The surface this binder covers on the bacterial S23 ribosomal protein is built from helices. It offers aromatic and aliphatic side chains, with acidic and basic ones scattered among them.

The target sequence is: MAAFQDGARMRLENLDIWRRSVDLSVEIYQHFAGHRDFGFRDQITRSSLSLPSNIAEGFERASEREKALFLNYAKGSAGELKTQLIIGYRIGYIPEDMSNKWGEEVEQLSRMLFAIMRKLK

We start from this 77-residue minibinder: MTLEEYRESLAKFAILVRVIGGNGKADQLKPVLRAVEISIEQLEPRAKVSPEAAEILRGYQRLARKAEREIRRVEAQ

A model of the two together, with the target as the first chain:
Amino acid sequence: MAAFQDGARMRLENLDIWRRSVDLSVEIYQHFAGHRDFGFRDQITRSSLSLPSNIAEGFERASEREKALFLNYAKGSAGELKTQLIIGYRIGYIPEDMSNKWGEEVEQLSRMLFAIMRKLK
Amino acid sequence: MTLEEYRESLAKFAILVRVIGGNGKADQLKPVLRAVEISIEQLEPRAKVSPEAAEILRGYQRLARKAEREIRRVEAQ
Repeated sequence: MAAFQDGARMRLENLDIWRRSVDLSVEIYQHFAGHRDFGFRDQITRSSLSLPSNIAEGFERASEREKALFLNYAKGSAGELKTQLIIGYRIGYIPEDMSNKWGEEVEQLSRMLFAIMRKLK
Repeated sequence: MTLEEYRESLAKFAILVRVIGGNGKADQLKPVLRAVEISIEQLEPRAKVSPEAAEILRGYQRLARKAEREIRRVEAQ
């Protein structure tokens, strides 16, 4: 099943980064669903959503250059999210265990995005 | 992705549509709708040969319509 491709050559690792980034976004949205600081909530949830959104756009592009462009946008969103997770922990919005879990996941996804981008020309 | 992974992702996209719609953020629903549409495109050929994939595809299609309605609702305000 996973070995055949629909309309674009997709590597298994590319599908894994997309699925994991969706999972991360869901957890962050659910954590902040009742949060009263709407400004912080809207910013961190938007950053978390941009990650899978840009990965998905990259997968849909035909040219390797455009794929790399969208994956680079996703990496930028990962950087924004890392900063917001640190701030969220420091101001008491995010428990330490969640901040560590999410921070490690974002960092791993960022490294995987970078590796994929280097393979694209 | 396996069909089970598509089922899991569908459930997660449904959570996103509900939470984002409740927040009134149409601009954040649009990328979710786009991701759902991409999944529909990926599932369509599989649905021709798999009743399970066809069932999952119908779930994604229903969610796309719900997301579209939510976008229109929020933007009409």

Every structure and every change in binding here is computed, not measured. Each trial alters the best design so far, the incumbent, and its substitutions carry forward only if the variant outranks it.

Binder Met1 rests on target Leu15 and Trp18, and binder Leu16, in the first helix, on target Val26 and Tyr29. Would you call Met1Glu with Leu16Ile beneficial, detrimental or neutral? Strongly detrimental, by prediction. No reliable bound arrangement emerges. Either the new charge or the altered branching could spoil hydrophobic packing.

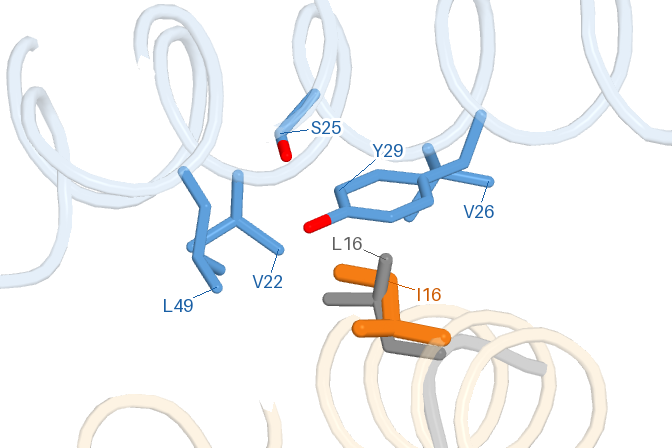
Leu16Ile is laid onto the earlier pose, old side chain gray and new orange, with target Val26, Tyr29 and their neighbors in blue. Throughout, dashed lines are the polar contacts of just the one model drawn; some don't hold up in repeat predictions, and the text doesn't count them.

Binder Ile15 lies against target Val26 and Gln30, while Gln42, in the binder's second helix, has no steady partner. Does Ile15Arg with Gln42Lys make the binder less sticky? Yes, it is predicted to be far less sticky. Its placement becomes uncertain; lost isoleucine packing is plausible, but we cannot separate the two effects.

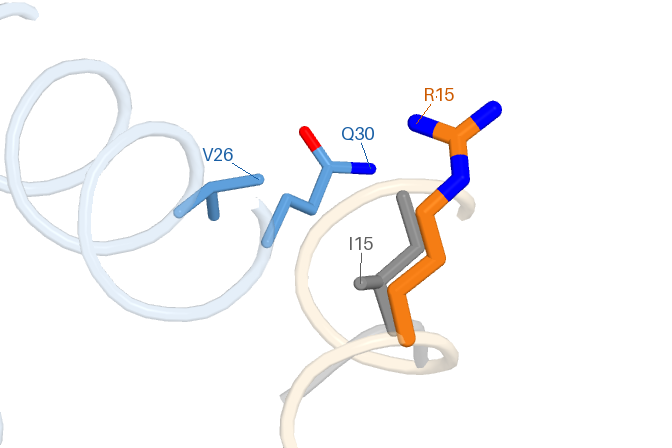
Ile15Arg is shown with target Val26 and Gln30.

Asp27, early in the binder's second helix, only grazes target Arg46. If we introduce Asp27Ser, does binding go down? Yes, predicted binding drops sharply, with no dependable structure of the complex. So faint a contact does not explain the loss.

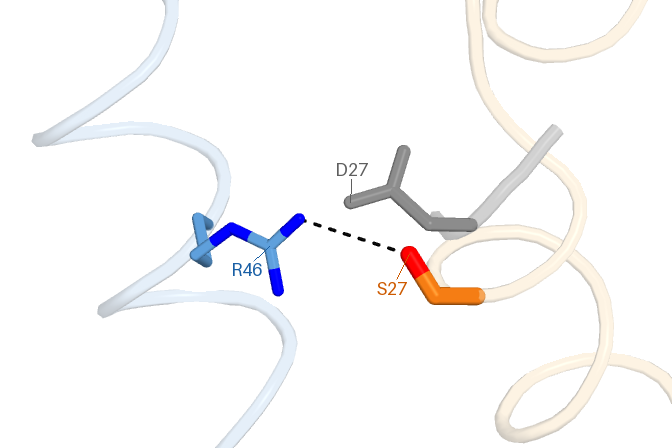
Asp27Ser appears beside target Arg46.

In the first helix, binder Glu5 both packs against target Arg19 and forms a salt bridge with it. Does Glu5Asp improve complementarity? No, modelled binding worsens. The salt bridge survives but the packing goes, probably because aspartate is one methylene shorter.

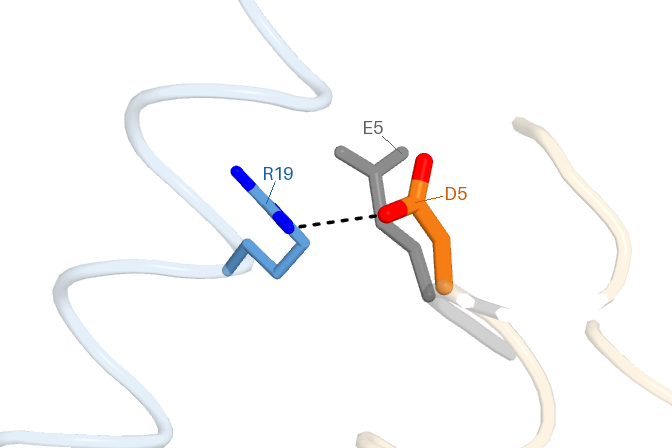
Glu5Asp is drawn with target Arg19.

Return to binder Ile15, on target Val26 and Gln30. Is the binder improved by Ile15Val? It appears not; predicted binding worsens. The new contacts are uncertain, but valine keeps the branching and loses a carbon, suggesting that reach matters here.

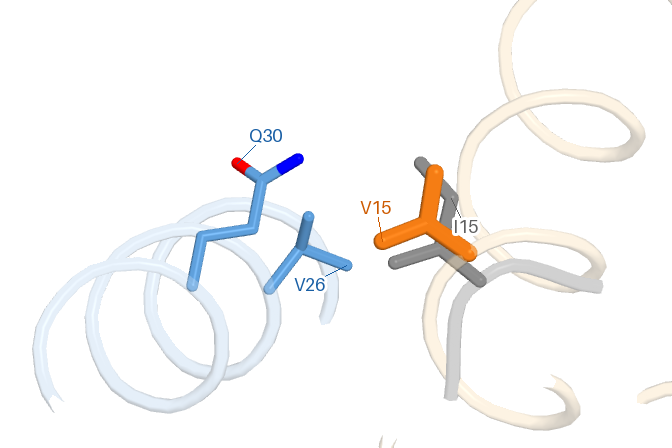
Ile15Val appears with target Val26 and Gln30.

Binder Lys12 lies along target Val22 and Val26 and pairs its charge with target Asp23. Does Lys12Ala make it bind better? No, it is expected to bind worse. There is no trustworthy geometry to inspect, though alanine presumably lacks both the length and the charge this spot uses.

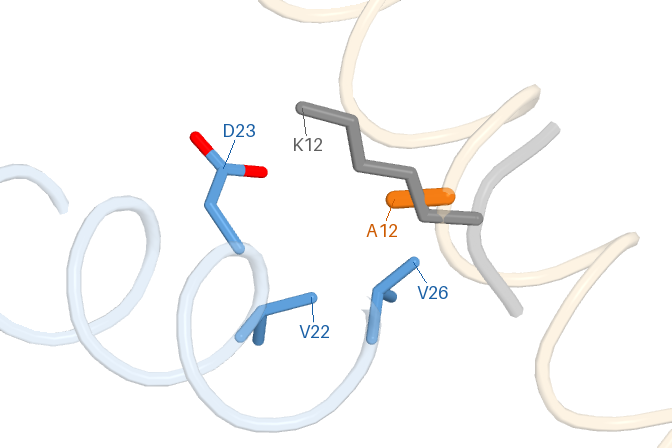
Lys12Ala is shown with target Val22, Asp23 and Val26.

Binder Gln42 makes no lasting contact with the target. Which label fits Gln42Arg: beneficial, detrimental or neutral? Beneficial in the prediction, so this becomes the incumbent. The arginine forms a salt bridge with target Glu60, although binder Glu5 stops packing on target Arg19. Binder Glu41 sits near that same target glutamate, so a positive charge may also ease their repulsion.

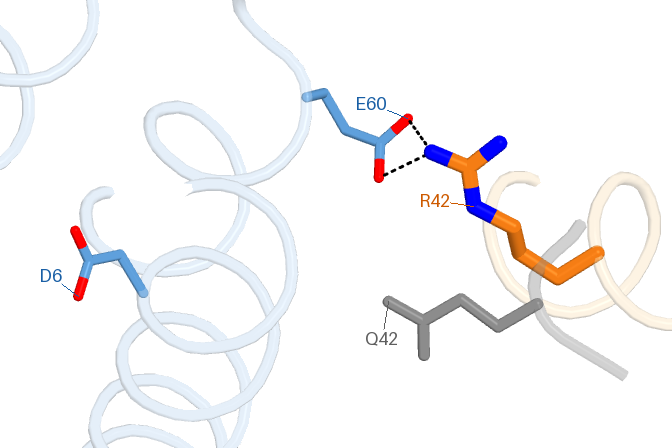
Gln42Arg is drawn with target Asp6 and Glu60.

In the first helix, binder Ser9 touches target Trp18, and binder Lys12 spans target Val22, Asp23 and Val26. With Ser9Phe and Lys12Ile, does the binder become less sticky? Yes, much less, as computed. It finds no convincing position. Phenylalanine may crowd the tryptophan, and isoleucine cannot keep the salt bridge; either could be responsible.

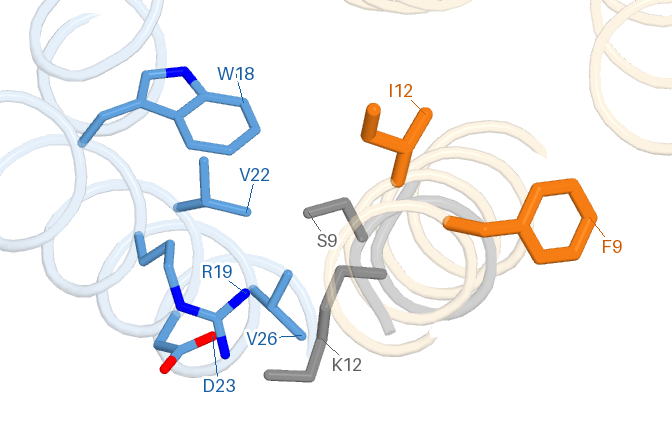
Lys12Ile and Ser9Phe are laid onto the earlier pose near target Trp18, Val22, Asp23 and Val26.

Gln28, in the binder's second helix, hydrogen-bonds to target Tyr29 and the backbone of target Asp42, and leans on target Arg46. If we make Gln28Arg, does binding fall? Yes, predicted binding falls steeply. The complex is left undefined, but arginine could disrupt those hydrogen bonds while bringing two positive charges together.

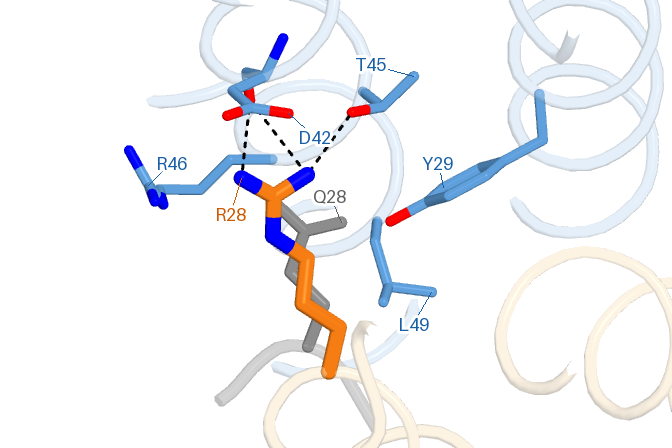
Gln28Arg appears among target Tyr29, Asp42, Thr45, Arg46 and Leu49.

Farther along that helix, binder Ile38 presses against target Glu60. Does Ile38Ser give a better fit? No, modelled binding is far worse, and no clear docking remains. Even glutamate has a nonpolar stem, which little serine is probably unable to cover.

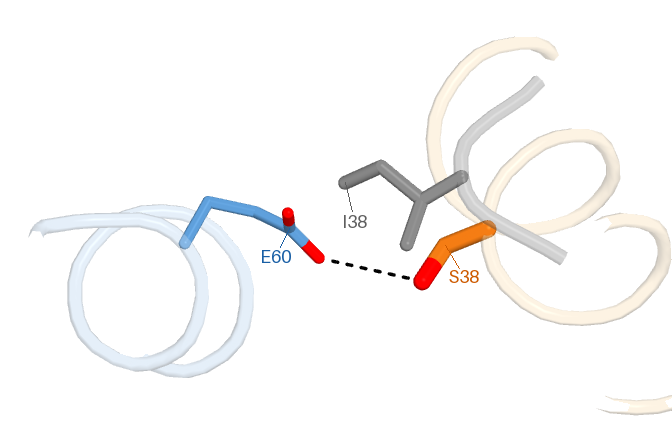
Ile38Ser is shown beside target Glu60.

Lys25, in a binder loop, forms a salt bridge with target Asp42 close to target Arg46, and binder Arg34 forms another with target Glu57. Is the design improved by Lys25Arg with Arg34Lys? It appears not; predicted binding suffers greatly. The new arrangement is uncertain. Since both charges are preserved, side-chain shape seems to matter at one or both sites.

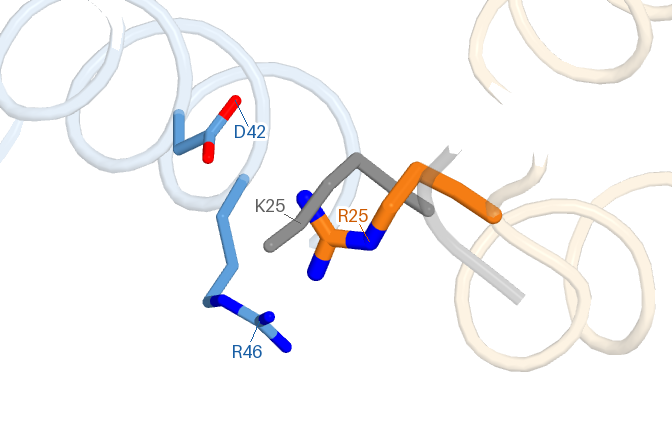
Lys25Arg is drawn with target Asp42 and Arg46.

Binder Ser9 sits against target Trp18. Does Ser9Ala help it bind? No, computed binding is worse. Alanine holds no steady contact with the target, suggesting that the hydroxyl helps maintain the contact in this incumbent.

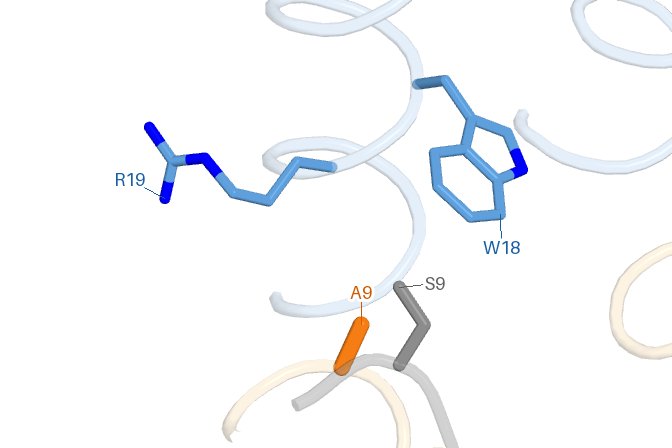
Ser9Ala appears with target Trp18 and Arg19.

Binder Phe13 meets target Trp18, while binder Arg34 pairs with target Glu57. Is Phe13Leu with Arg34Glu beneficial, detrimental or neutral? Severely detrimental, the prediction says, and it offers no credible complex. Reversing the charge likely turns attraction into repulsion, but losing the aromatic ring may also contribute.

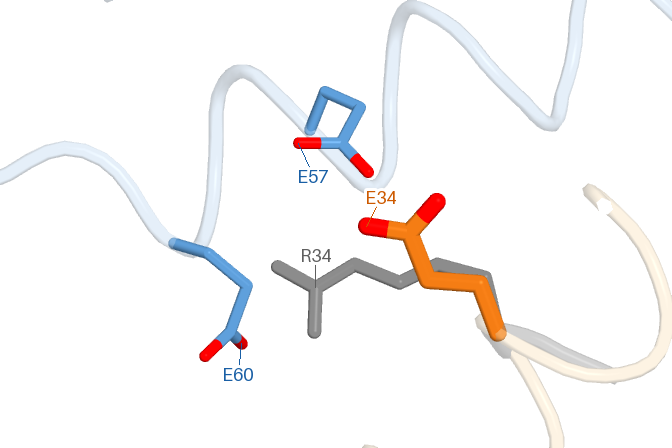
Arg34Glu is laid onto the earlier pose beside target Glu57 and Glu60.

Binder Ile15 and Leu16 together cover target Val26, Tyr29 and Gln30. Does Ile15Ser with Leu16Phe loosen the binder's grip? Yes, the expected grip is far weaker, with no settled placement. Serine may leave a gap, or phenylalanine may be too bulky, or both.

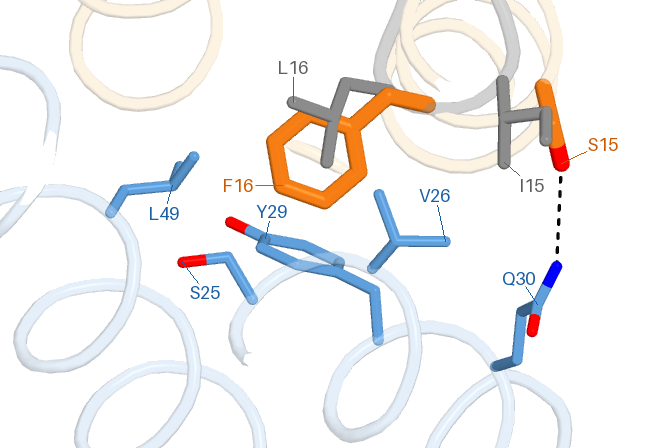
Leu16Phe and Ile15Ser are shown with target Ser25, Val26, Tyr29, Gln30 and Leu49.

Binder Lys12 reaches across target Val22 and Val26 to Asp23. Binder Asn23, ending the first helix, touches and hydrogen-bonds to target Arg41. If we introduce Lys12Arg and Asn23Arg, does binding go down? Yes, predicted binding plunges. The contacts cannot be read reliably; repulsion from target Arg41 is one possibility, and a poor fit at binder position 12 another.

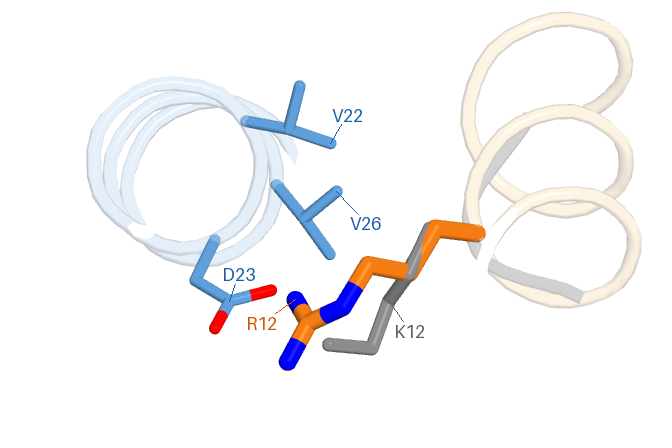
Lys12Arg is laid onto the earlier pose with target Val22, Asp23 and Val26.

Stay with binder Asn23 and its hydrogen bond to target Arg41. Does Asn23Met improve complementarity? Yes, modelled binding improves, and the substitution joins Gln42Arg in the incumbent. Methionine gives up the hydrogen bond but packs against both target Tyr29 and Arg41, and binder Glu5 regains its packing on target Arg19. The wider nonpolar contact apparently outweighs the lost bond.

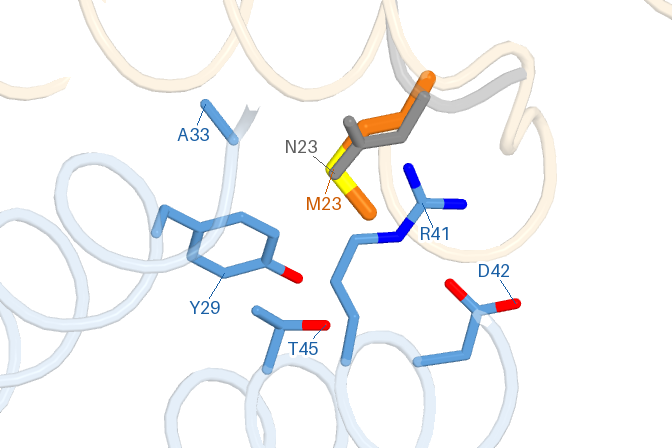
Asn23Met appears among target Tyr29, Ala33, Arg41, Asp42 and Thr45.

Binder Ser9 now just brushes target Trp18, and binder Phe13 rests on target Trp18 and Val22. Is the binder improved by Ser9Pro with Phe13Pro? It appears not; predicted binding is far worse, without a dependable bound structure. Proline lacks the backbone hydrogen a helix needs for bonding, so the pair probably distorts the first helix.

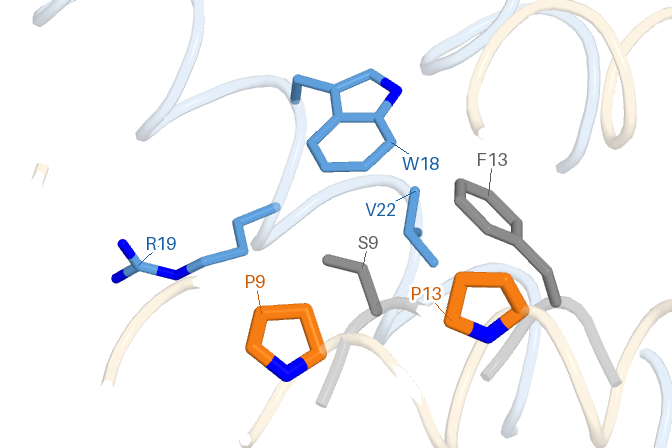
Ser9Pro and Phe13Pro are drawn with target Trp18, Arg19 and Val22.

Binder Val19 touches target Tyr29 from the first helix, while binder Ala35, in the second, has no regular partner. Does Val19Ile with Ala35Met make it bind better? Yes, predicted binding rises greatly, and both enter the incumbent. The isoleucine covers target Tyr29, Gln30 and Ala33, and the methionine reaches target Trp18, Pro52, Ser53 and Ala56. A salt bridge from binder Glu8 to target Arg19 is lost. Both larger side chains seem to fill unused space, though neither can be credited alone.

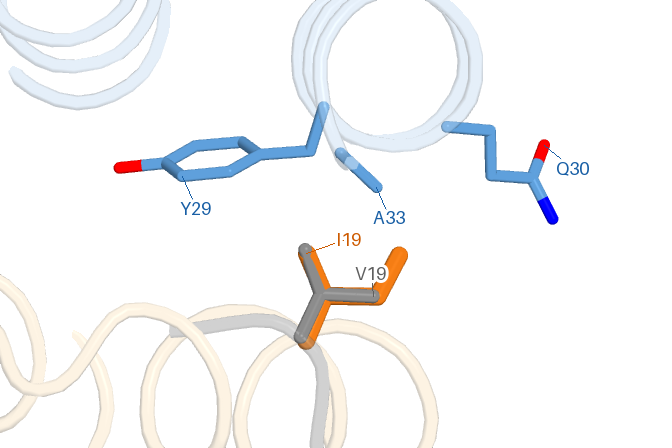
Val19Ile is shown with target Tyr29, Gln30 and Ala33.

In this incumbent, binder Ser9 only skims target Trp18 and Arg19. Is Ser9Ala beneficial, detrimental or neutral here? About neutral, by prediction, so the incumbent keeps its serine. This time alanine packs against target Trp18, which may be why it avoids its earlier penalty. The effect of a substitution can depend on the rest of the design.

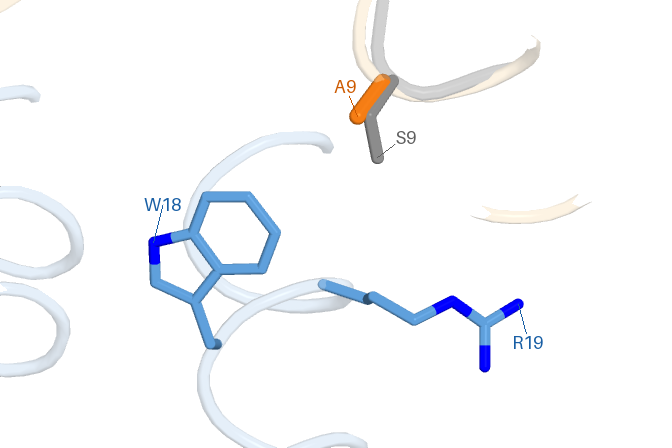
Ser9Ala is drawn beside target Trp18 and Arg19.

The best design overall carries Val19Ile, Asn23Met, Ala35Met and Gln42Arg. It has a confidently modelled interface and is predicted to bind far better than the start.

Its sequence is: MTLEEYRESLAKFAILVRIIGGMGKADQLKPVLRMVEISIERLEPRAKVSPEAAEILRGYQRLARKAEREIRRVEAQ

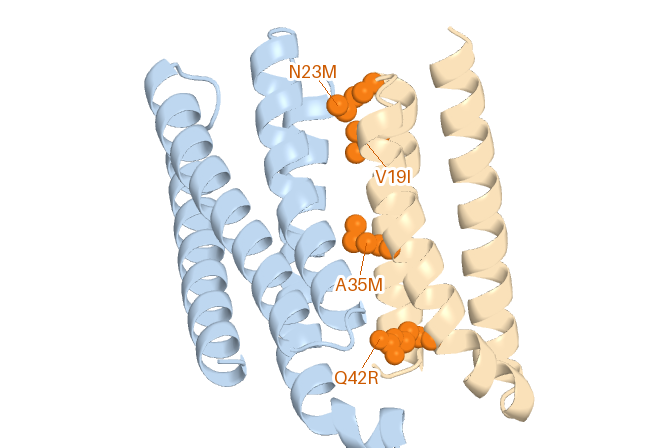
The whole final complex shows the target in pale blue and the binder in pale orange, with side chains that differ from the start as orange spheres.

So what does this target want from a binder? The predictions favor a well-filled nonpolar center. On the binder's first helix, that means Phe13 against target Trp18 and Val22, then Ile15, Leu16, Ile19, Ile20 and Met23 over the patch around target Val26 and Tyr29. On the second, it means a long, flexible Met35 reaching target Trp18 and Pro52, and a bulky Ile38 over target Ala56 and Glu60.

Around that center they favor matched polar groups: binder Glu5, Lys12, Lys25, Arg34 and Arg42 pair with target Arg19, Asp23, Asp42, Glu57 and Glu60, respectively, and binder Gln28 hydrogen-bonds to target Tyr29. They also favor keeping binder Asp27, for reasons the contacts leave open.

The predictions disfavor shortening binder positions 5, 12, 15 and 38, or putting arginine at 28. Less certainly, because those substitutions come in pairs, they warn against prolines in the first helix, bulk at binder position 9, charges in place of hydrophobic contacts, and treating lysine and arginine as interchangeable.